Student: An arginine sits between a proline and a lysine in a strongly basic loop of this site. Which protein is it part of, and how do we judge a binder against it? I have the target and a 67-residue minibinder.

Target: MTGKNIPRKIPGFAKALMRFQAFLLRRNWMGALGEELMVITVTGQKTGRTYSTPVGYLRDGNTIVALSTHGGSHWYHNALAAGQAKLEIKGQAVNARAEAITDEAERRRIFELYKRERAKNFARLFGVPVDAPAEALEQALALRVFVRFTPQGE

Starting binder: DDEEEEFDKDQVITYLIQTDQMKDELSDLIKESKSSGKGSSKEINFLRILLYLNLLAQKLLKALLQQ

A model of the two together, with the target as the first chain:
Amino acid sequence: MTGKNIPRKIPGFAKALMRFQAFLLRRNWMGALGEELMVITVTGQKTGRTYSTPVGYLRDGNTIVALSTHGGSHWYHNALAAGQAKLEIKGQAVNARAEAITDEAERRRIFELYKRERAKNFARLFGVPVDAPAEALEQALALRVFVRFTPQGE
Amino acid sequence: DDEEEEFDKDQVITYLIQTDQMKDELSDLIKESKSSGKGSSKEINFLRILLYLNLLAQKLLKALLQQ
């Protein structure tokens, strides 16, 4: 029994509170929050079952960019494996093609876009403050992967 | 890969952003209710309870990222 270890999971009450907040987000009740968070729905590769999770996003022209940590979480890999995902942004659902952003110049441009457009949340997204030394910023960028979602329908 | 871990760093980071925004919104609602005189003390106390639960959730989420 290892019941005294730091929990490896999100506490149940926190999940319930986050689900309540996500309900409000889907109803667009929290306007400013909807500008930075979306709900992504992807299909699991092993089970074929769909699941949904809140994910941070950034608009880049007519596309939507999202990031994931340390080579990518399950939602990132499942979206790329399917080549698409459903996005719910401010109460509007769209299906979108998913492509990894692997070009280094484009990754750097997106990183600079985050510095400008997500300054308030940059430290939470990248693990270092936006004004960190250059070496720390480079390491933080290296630990992130990005996906571009292009809405389908035109 | 289809099985959700109970802990996902992306999910924790997203929830932390959520809790930051909810803190701001609840604080603004409490301030508005007090300054306008329109909020009952029961309604204001309910908003304060939500704010405390949100801050507690944030503290636990930060602890998950510290490991």

Tutor: That is Arg8 of a nitroreductase family deazaflavin-dependent oxidoreductase from a Chloroflexota bacterium. Every structure and outcome here is computed, not measured in an assay. Each mutant carries replacements in the binder and is compared with the parent sequence, the best design so far.

Student: Are phenylalanine 7 to valine and threonine 14 to methionine tolerated without loss of affinity?

Tutor: Yes, and predicted affinity even improves, so both are kept. The start has no reliable placement on the target, but now Met14, in the binder's first helix, rests against target Val55 and Gly56, while loop residue Val7 grazes target Arg8. A longer nonpolar side chain plausibly suits that strand, though either replacement could be responsible.

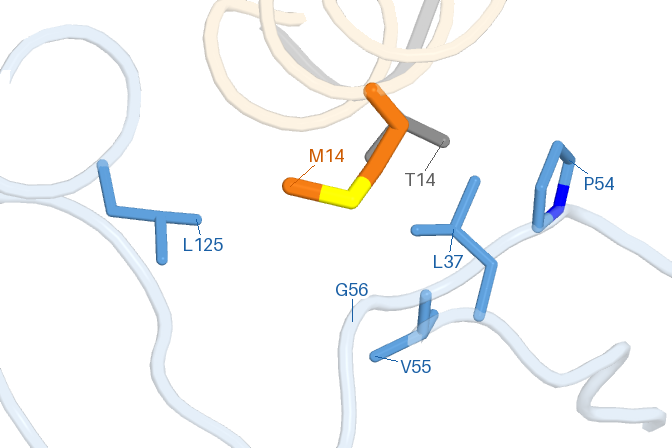
Threonine 14 to methionine, with the old side chain gray, the new one orange and target residues including Val55 and Gly56 blue. Dashes in these pictures mark polar contacts in a single prediction; only those that persist from model to model count as bonds in the text.

Student: Would a mutant with glutamate 6 to glutamine and isoleucine 17 to leucine be preferred over the parent sequence?

Tutor: No, the parent is predicted to bind better, and the mutant has no dependable pose. Binder Glu6 has no stable partner to lose, whereas Ile17 in the first helix fits against target Asn121, Arg124 and Leu125. Leucine's different branching may spoil that fit, but it is not tested alone.

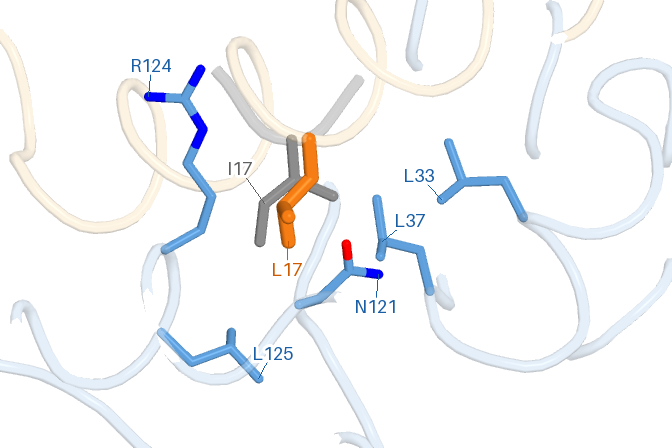
Isoleucine 17 to leucine, with target Asn121, Arg124 and Leu125.

Student: Would threonine 19 to glutamine make the binder better?

Tutor: Probably not; it looks worse. Thr19 in the first helix has no consistent contact, while glutamine hydrogen-bonds to target Gln21, and binder Val7 gains a backbone bond with target Arg8. These gains leave the decline unexplained.

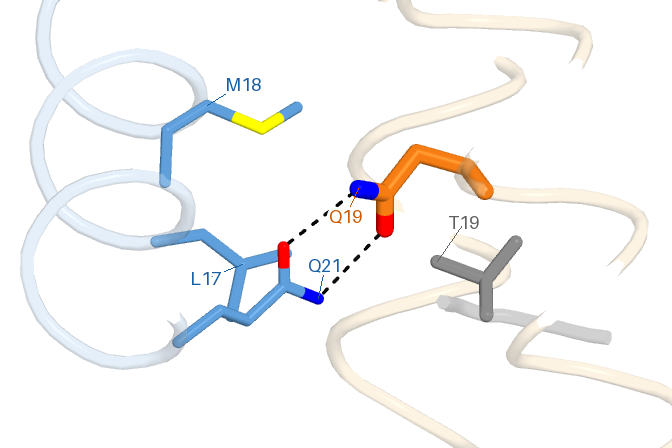
Threonine 19 to glutamine, with target Leu17, Met18 and Gln21.

Student: Are aspartate 24 to tyrosine and leucine 53 to glutamine tolerated?

Tutor: No, predicted affinity falls sharply, and the binder's placement becomes uncertain. In the parent, Asp24 of the first helix forms a salt bridge with target Lys120, and Leu53 of the second brushes target Phe13 and Leu17. Removing the charge or putting a polar group beside those greasy residues could each hurt.

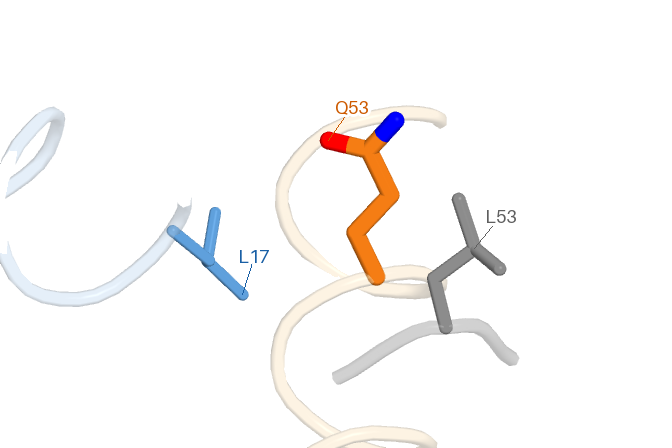
Leucine 53 to glutamine, with target Leu17.

Student: Would methionine 14 to leucine with leucine 56 to tyrosine be preferred?

Tutor: No; neither mutant nor parent is predicted to bind better. Binder position 14 trades target Val55 and Gly56 for Leu37 and Pro54, and position 56 in the second helix meets target Phe13 either way. One hydrophobic arrangement seems to substitute for another. In a tie, the parent stays.

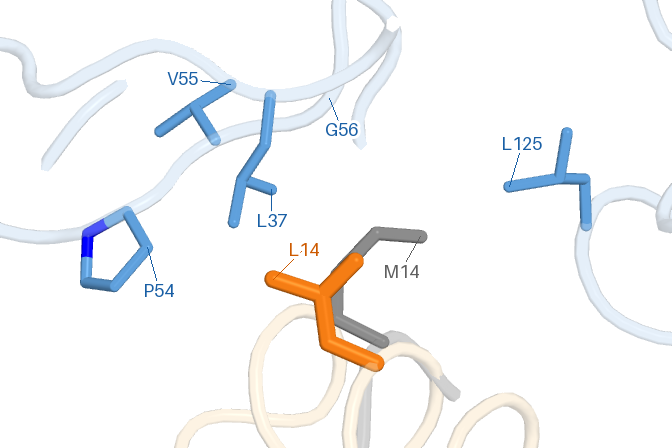
Methionine 14 to leucine, with target Leu37, Pro54, Val55 and Gly56.

Student: Would tyrosine 15 to glutamine improve the binder?

Tutor: Probably not; it looks unchanged. This first-helix position gives up packing against target Met18 and Pro54 for a hydrogen bond to target Gln21. The binder's loop gains backbone bonds while its second helix loses contacts, so the effects may cancel.

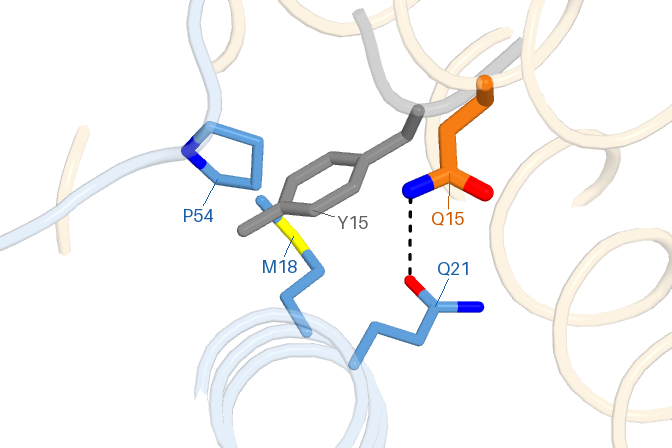
Tyrosine 15 to glutamine, with target Met18, Gln21 and Pro54.

Student: Is glutamate 6 to tyrosine tolerated?

Tutor: Yes, with predicted affinity unchanged, so the parent stays. Unlike the unengaged glutamate, the ring lies along target Pro7, Arg8 and Lys9. However, the pose shifts and binder Asp10 loses its hydrogen bond to target Ser68, perhaps offsetting the gain.

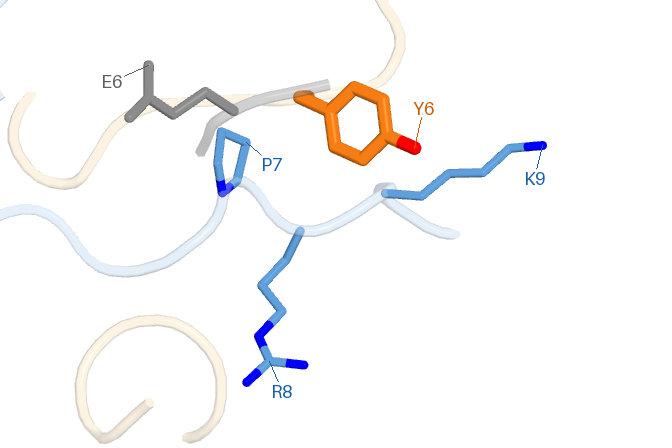
Glutamate 6 to tyrosine, with the old binder laid onto the new pose beside target Pro7, Arg8 and Lys9.

Student: Would glutamate 3 to asparagine with lysine 9 to aspartate be preferred for engaging the target?

Tutor: Yes, it is predicted to bind better and becomes the parent sequence. Lys9, early in the first helix, only skims target Thr69. Aspartate forms a salt bridge with target Arg8 and hydrogen bonds with target His70 and, through backbone, Asn5. An acid plausibly suits this basic neighborhood better than lysine. Binder Val7 also pairs its backbone with target Arg8. Loop position 3 has no lasting contact either way, though its contribution cannot be excluded.

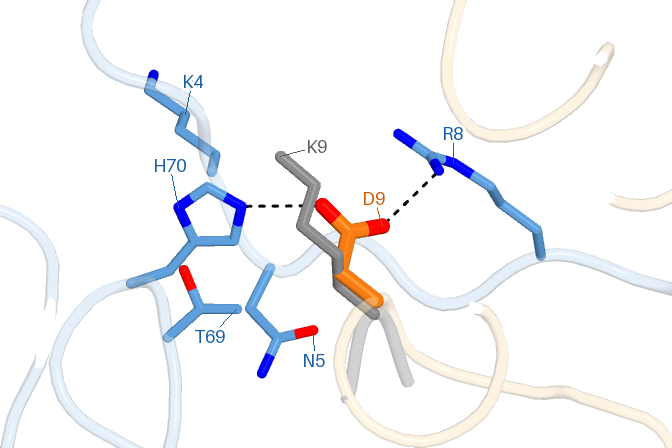
Lysine 9 to aspartate, with target Asn5, Arg8, Thr69 and His70.

Student: Would glutamate 4 to aspartate plus methionine 14 to glycine make the binder better?

Tutor: Probably not; it looks far worse, with no trustworthy pose. In the parent, loop residue Glu4 has a backbone hydrogen bond with target Lys15, and Met14 covers target Leu37, Pro54 and Val55. Glycine removes that packing and tends to destabilize helices, making it the likelier cause.

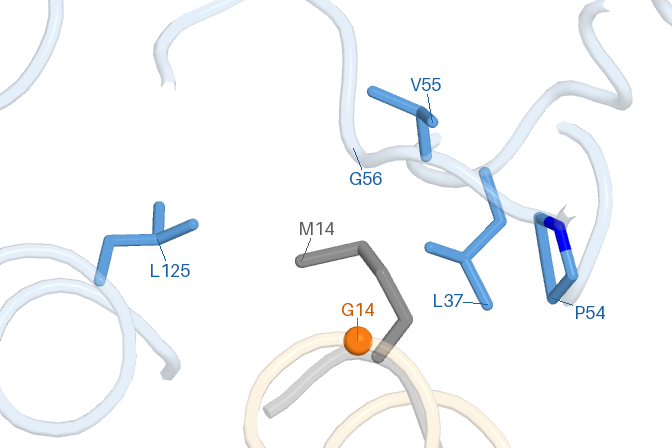
Methionine 14 to glycine, with target Leu37, Pro54 and Val55.

Student: Are valine 7 to isoleucine and glutamine 21 to valine tolerated?

Tutor: No, modelled affinity drops. Binder Ile7 keeps valine's contacts with target Arg8 and Ile10. In the first helix, Val21 still touches target Leu33 but loses glutamine's packing and hydrogen bond with target Met30. Its shorter reach may be the problem, although contacts elsewhere disappear too.

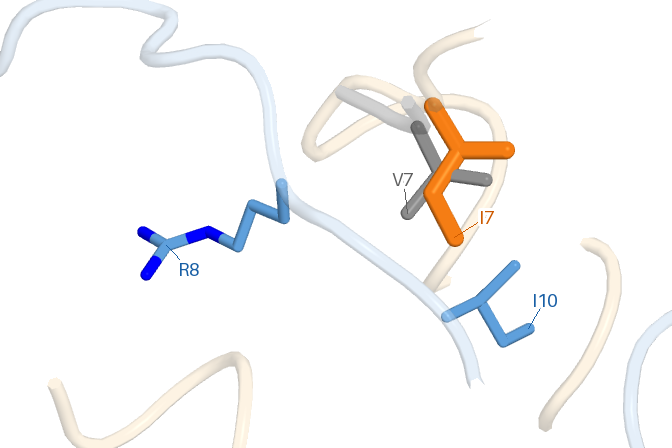
Valine 7 to isoleucine, with target Arg8 and Ile10.

Student: Would the glutamine 18 to leucine mutant be preferred?

Tutor: Yes, it is expected to bind better, and it is carried forward. Gln18 in the first helix hydrogen-bonds to target Gln21 and touches target Pro54. Leucine gives up the bond and nestles among target Gln21, Met30, Leu33, Leu37 and Pro54. As the only replacement it earns the credit, probably because this mostly nonpolar pocket rewards hydrophobic burial over a polar bond.

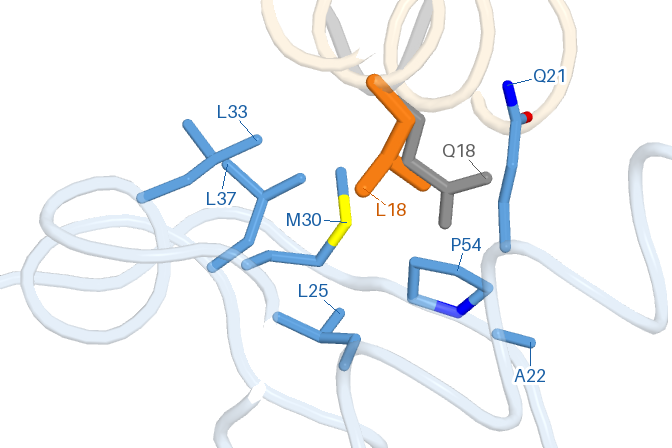
Glutamine 18 to leucine, with target Gln21, Met30, Leu33, Leu37 and Pro54.

Student: Would glutamate 25 to methionine and leucine 60 to isoleucine make a better binder?

Tutor: Probably, yes, and both enter the parent sequence. Glu25 in the first helix has no regular partner, whereas methionine reaches target Met30, plausibly extending the hydrophobic patch. Ile60 in the second helix meets target Pro11 and Phe13 just as leucine does, and binder Glu5 gains a backbone bond with target Ile10. The two replacements' shares cannot be separated.

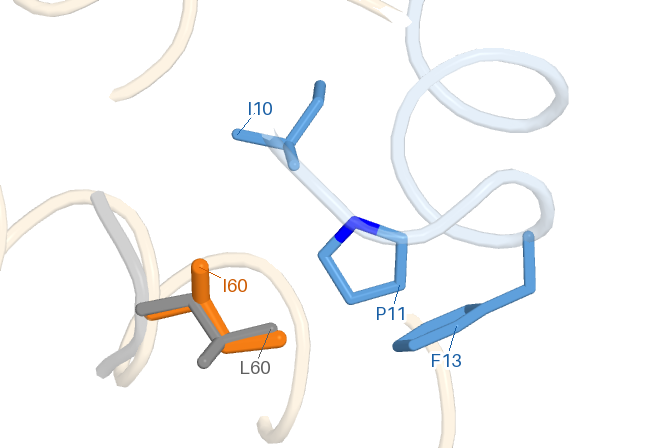
Leucine 60 to isoleucine, with target Ile10, Pro11 and Phe13.

Student: Are aspartate 9 to tyrosine and lysine 62 to leucine tolerated?

Tutor: No, predicted affinity declines. Binder Tyr9 leans on target His70 but lacks aspartate's hydrogen bonds and salt bridge, and binder Glu5 and Glu6 lose contacts too. Position 62 in the second helix only grazes target Arg124 in either form. A bulky ring may unsettle the neighboring loop, though the lysine replacement could also matter.

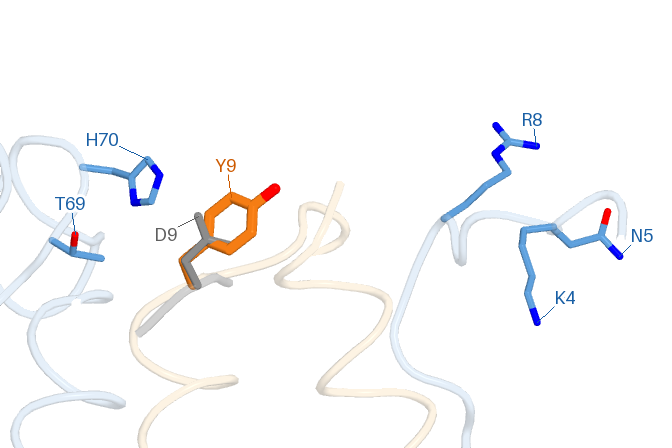
Aspartate 9 to tyrosine, with target Asn5, Arg8 and His70.

Student: Would glutamate 6 to aspartate with glutamine 21 to lysine be preferred over the parent?

Tutor: No; neither binds better in the prediction. Binder Asp6 stays against target Pro7 and Arg8 but loses the bond to target Lys15. Binder Lys21 loses the hydrogen bond to target Met30 yet still lies against it and Leu33. Set beside valine at this position, that suggests reach matters more than the bond.

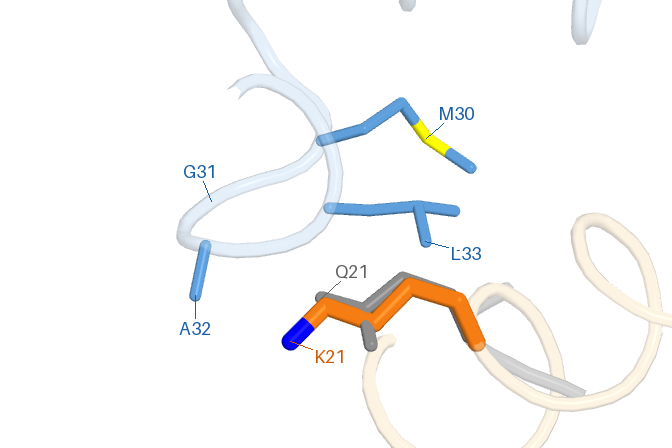
Glutamine 21 to lysine, with target Met30 and Leu33.

Student: Would glutamate 4 to methionine make the binder better?

Tutor: Probably not; it looks unchanged. Binder Glu4 now hardly reaches target Lys9, while methionine spreads across target Lys9, Ile10 and Pro11. Extra packing so near a potentially mobile chain end may be worth little.

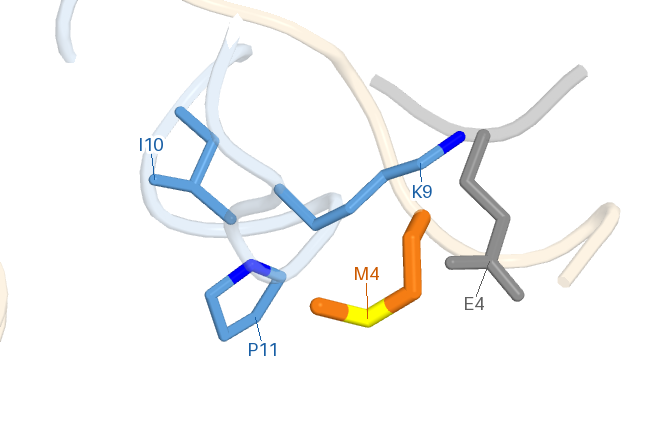
Glutamate 4 to methionine, with target Lys9, Ile10 and Pro11.

Student: Are glutamate 5 to valine and glutamine 66 to alanine tolerated?

Tutor: Yes, with computed affinity unchanged, so neither is adopted. Binder position 5 loses its backbone bond with target Ile10, its salt bridge with target Arg19 and most of its contact with target Lys15, so these appear dispensable. Position 66, at the end of the second helix, remains unengaged.

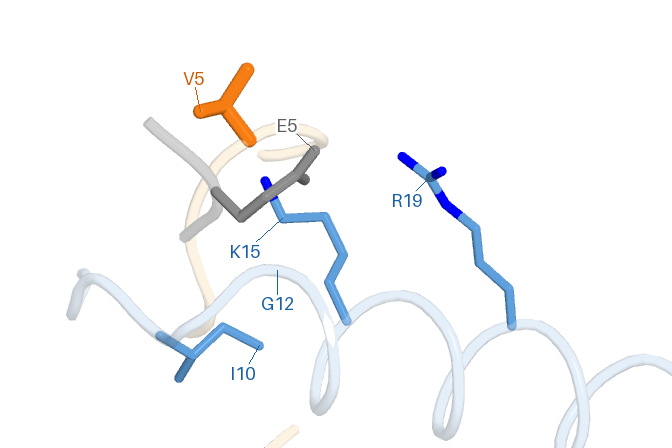
Glutamate 5 to valine, with target Ile10, Lys15 and Arg19.

Student: Would glutamate 4 to leucine with aspartate 9 to proline be preferred?

Tutor: No; predicted binding is about equal. Binder Pro9 touches target His70 but, like tyrosine, gives up aspartate's polar bonds. Meanwhile binder Leu4 settles on target Lys15 and Met18, and binder Asp8 engages target Ser73 and His74. Those gains may compensate, or proline may suit the start of a helix. Either way, the salt bridge to target Arg8 does not look essential.

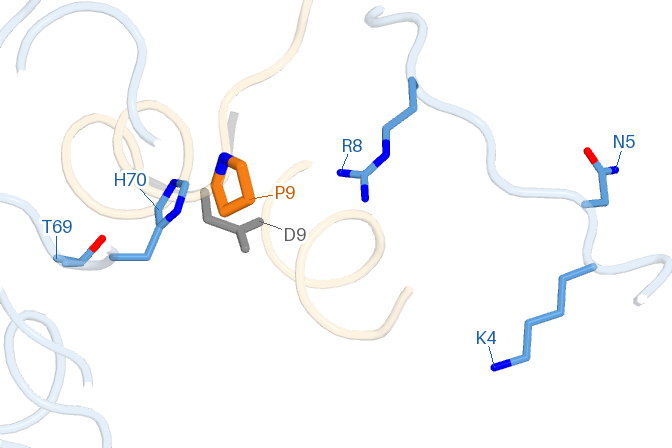
Aspartate 9 to proline, with target Asn5, Arg8 and His70.

Student: Which design comes out best overall?

Tutor: The one carrying Asn3, Val7, Asp9, Met14, Leu18, Met25 and Ile60. It has a confidently modelled interface and is predicted to bind far better than the start.

Final binder: DDNEEEVDDDQVIMYLILTDQMKDMLSDLIKESKSSGKGSSKEINFLRILLYLNLLAQKILKALLQQ

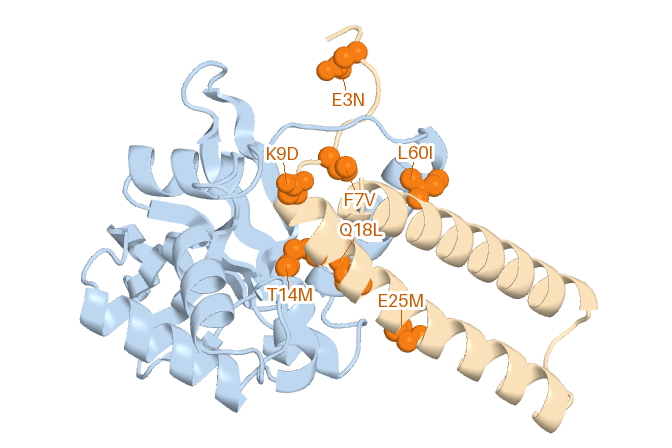
The final complex, with the target pale blue, the binder pale orange and side chains that differ from the start as orange spheres.

Student: So what does this target want from a binder?

Tutor: The predictions favor a hydrophobic face on the first helix: methionine or leucine at 14 and leucine at 18 against the target surface around Leu37 and Pro54, with isoleucine at 17 alongside. They also favor a long side chain at 21 and methionine at 25 to reach target Met30. Only the benefit of Leu18 is shown in isolation.

Around that core, binder Val7 pairs its backbone with target Arg8, and position 9 accepts aspartate or, alongside Leu4, proline. Binder Asp10 hydrogen-bonds to target Ser68, Thr69, Ser73 and Trp75, though no mutant tests it. Nonpolar residues at binder positions 53, 56 and 60 cover target Phe13.

The predictions disfavor glutamine at 19 and, from paired replacements, cast suspicion on glycine at 14, leucine at 17, valine at 21, tyrosine at 9 or 24, and glutamine at 53. Extra packing at binder positions 4 and 6 brings no predicted gain, so filling the target's nonpolar pocket appears to matter more than simply adding contacts.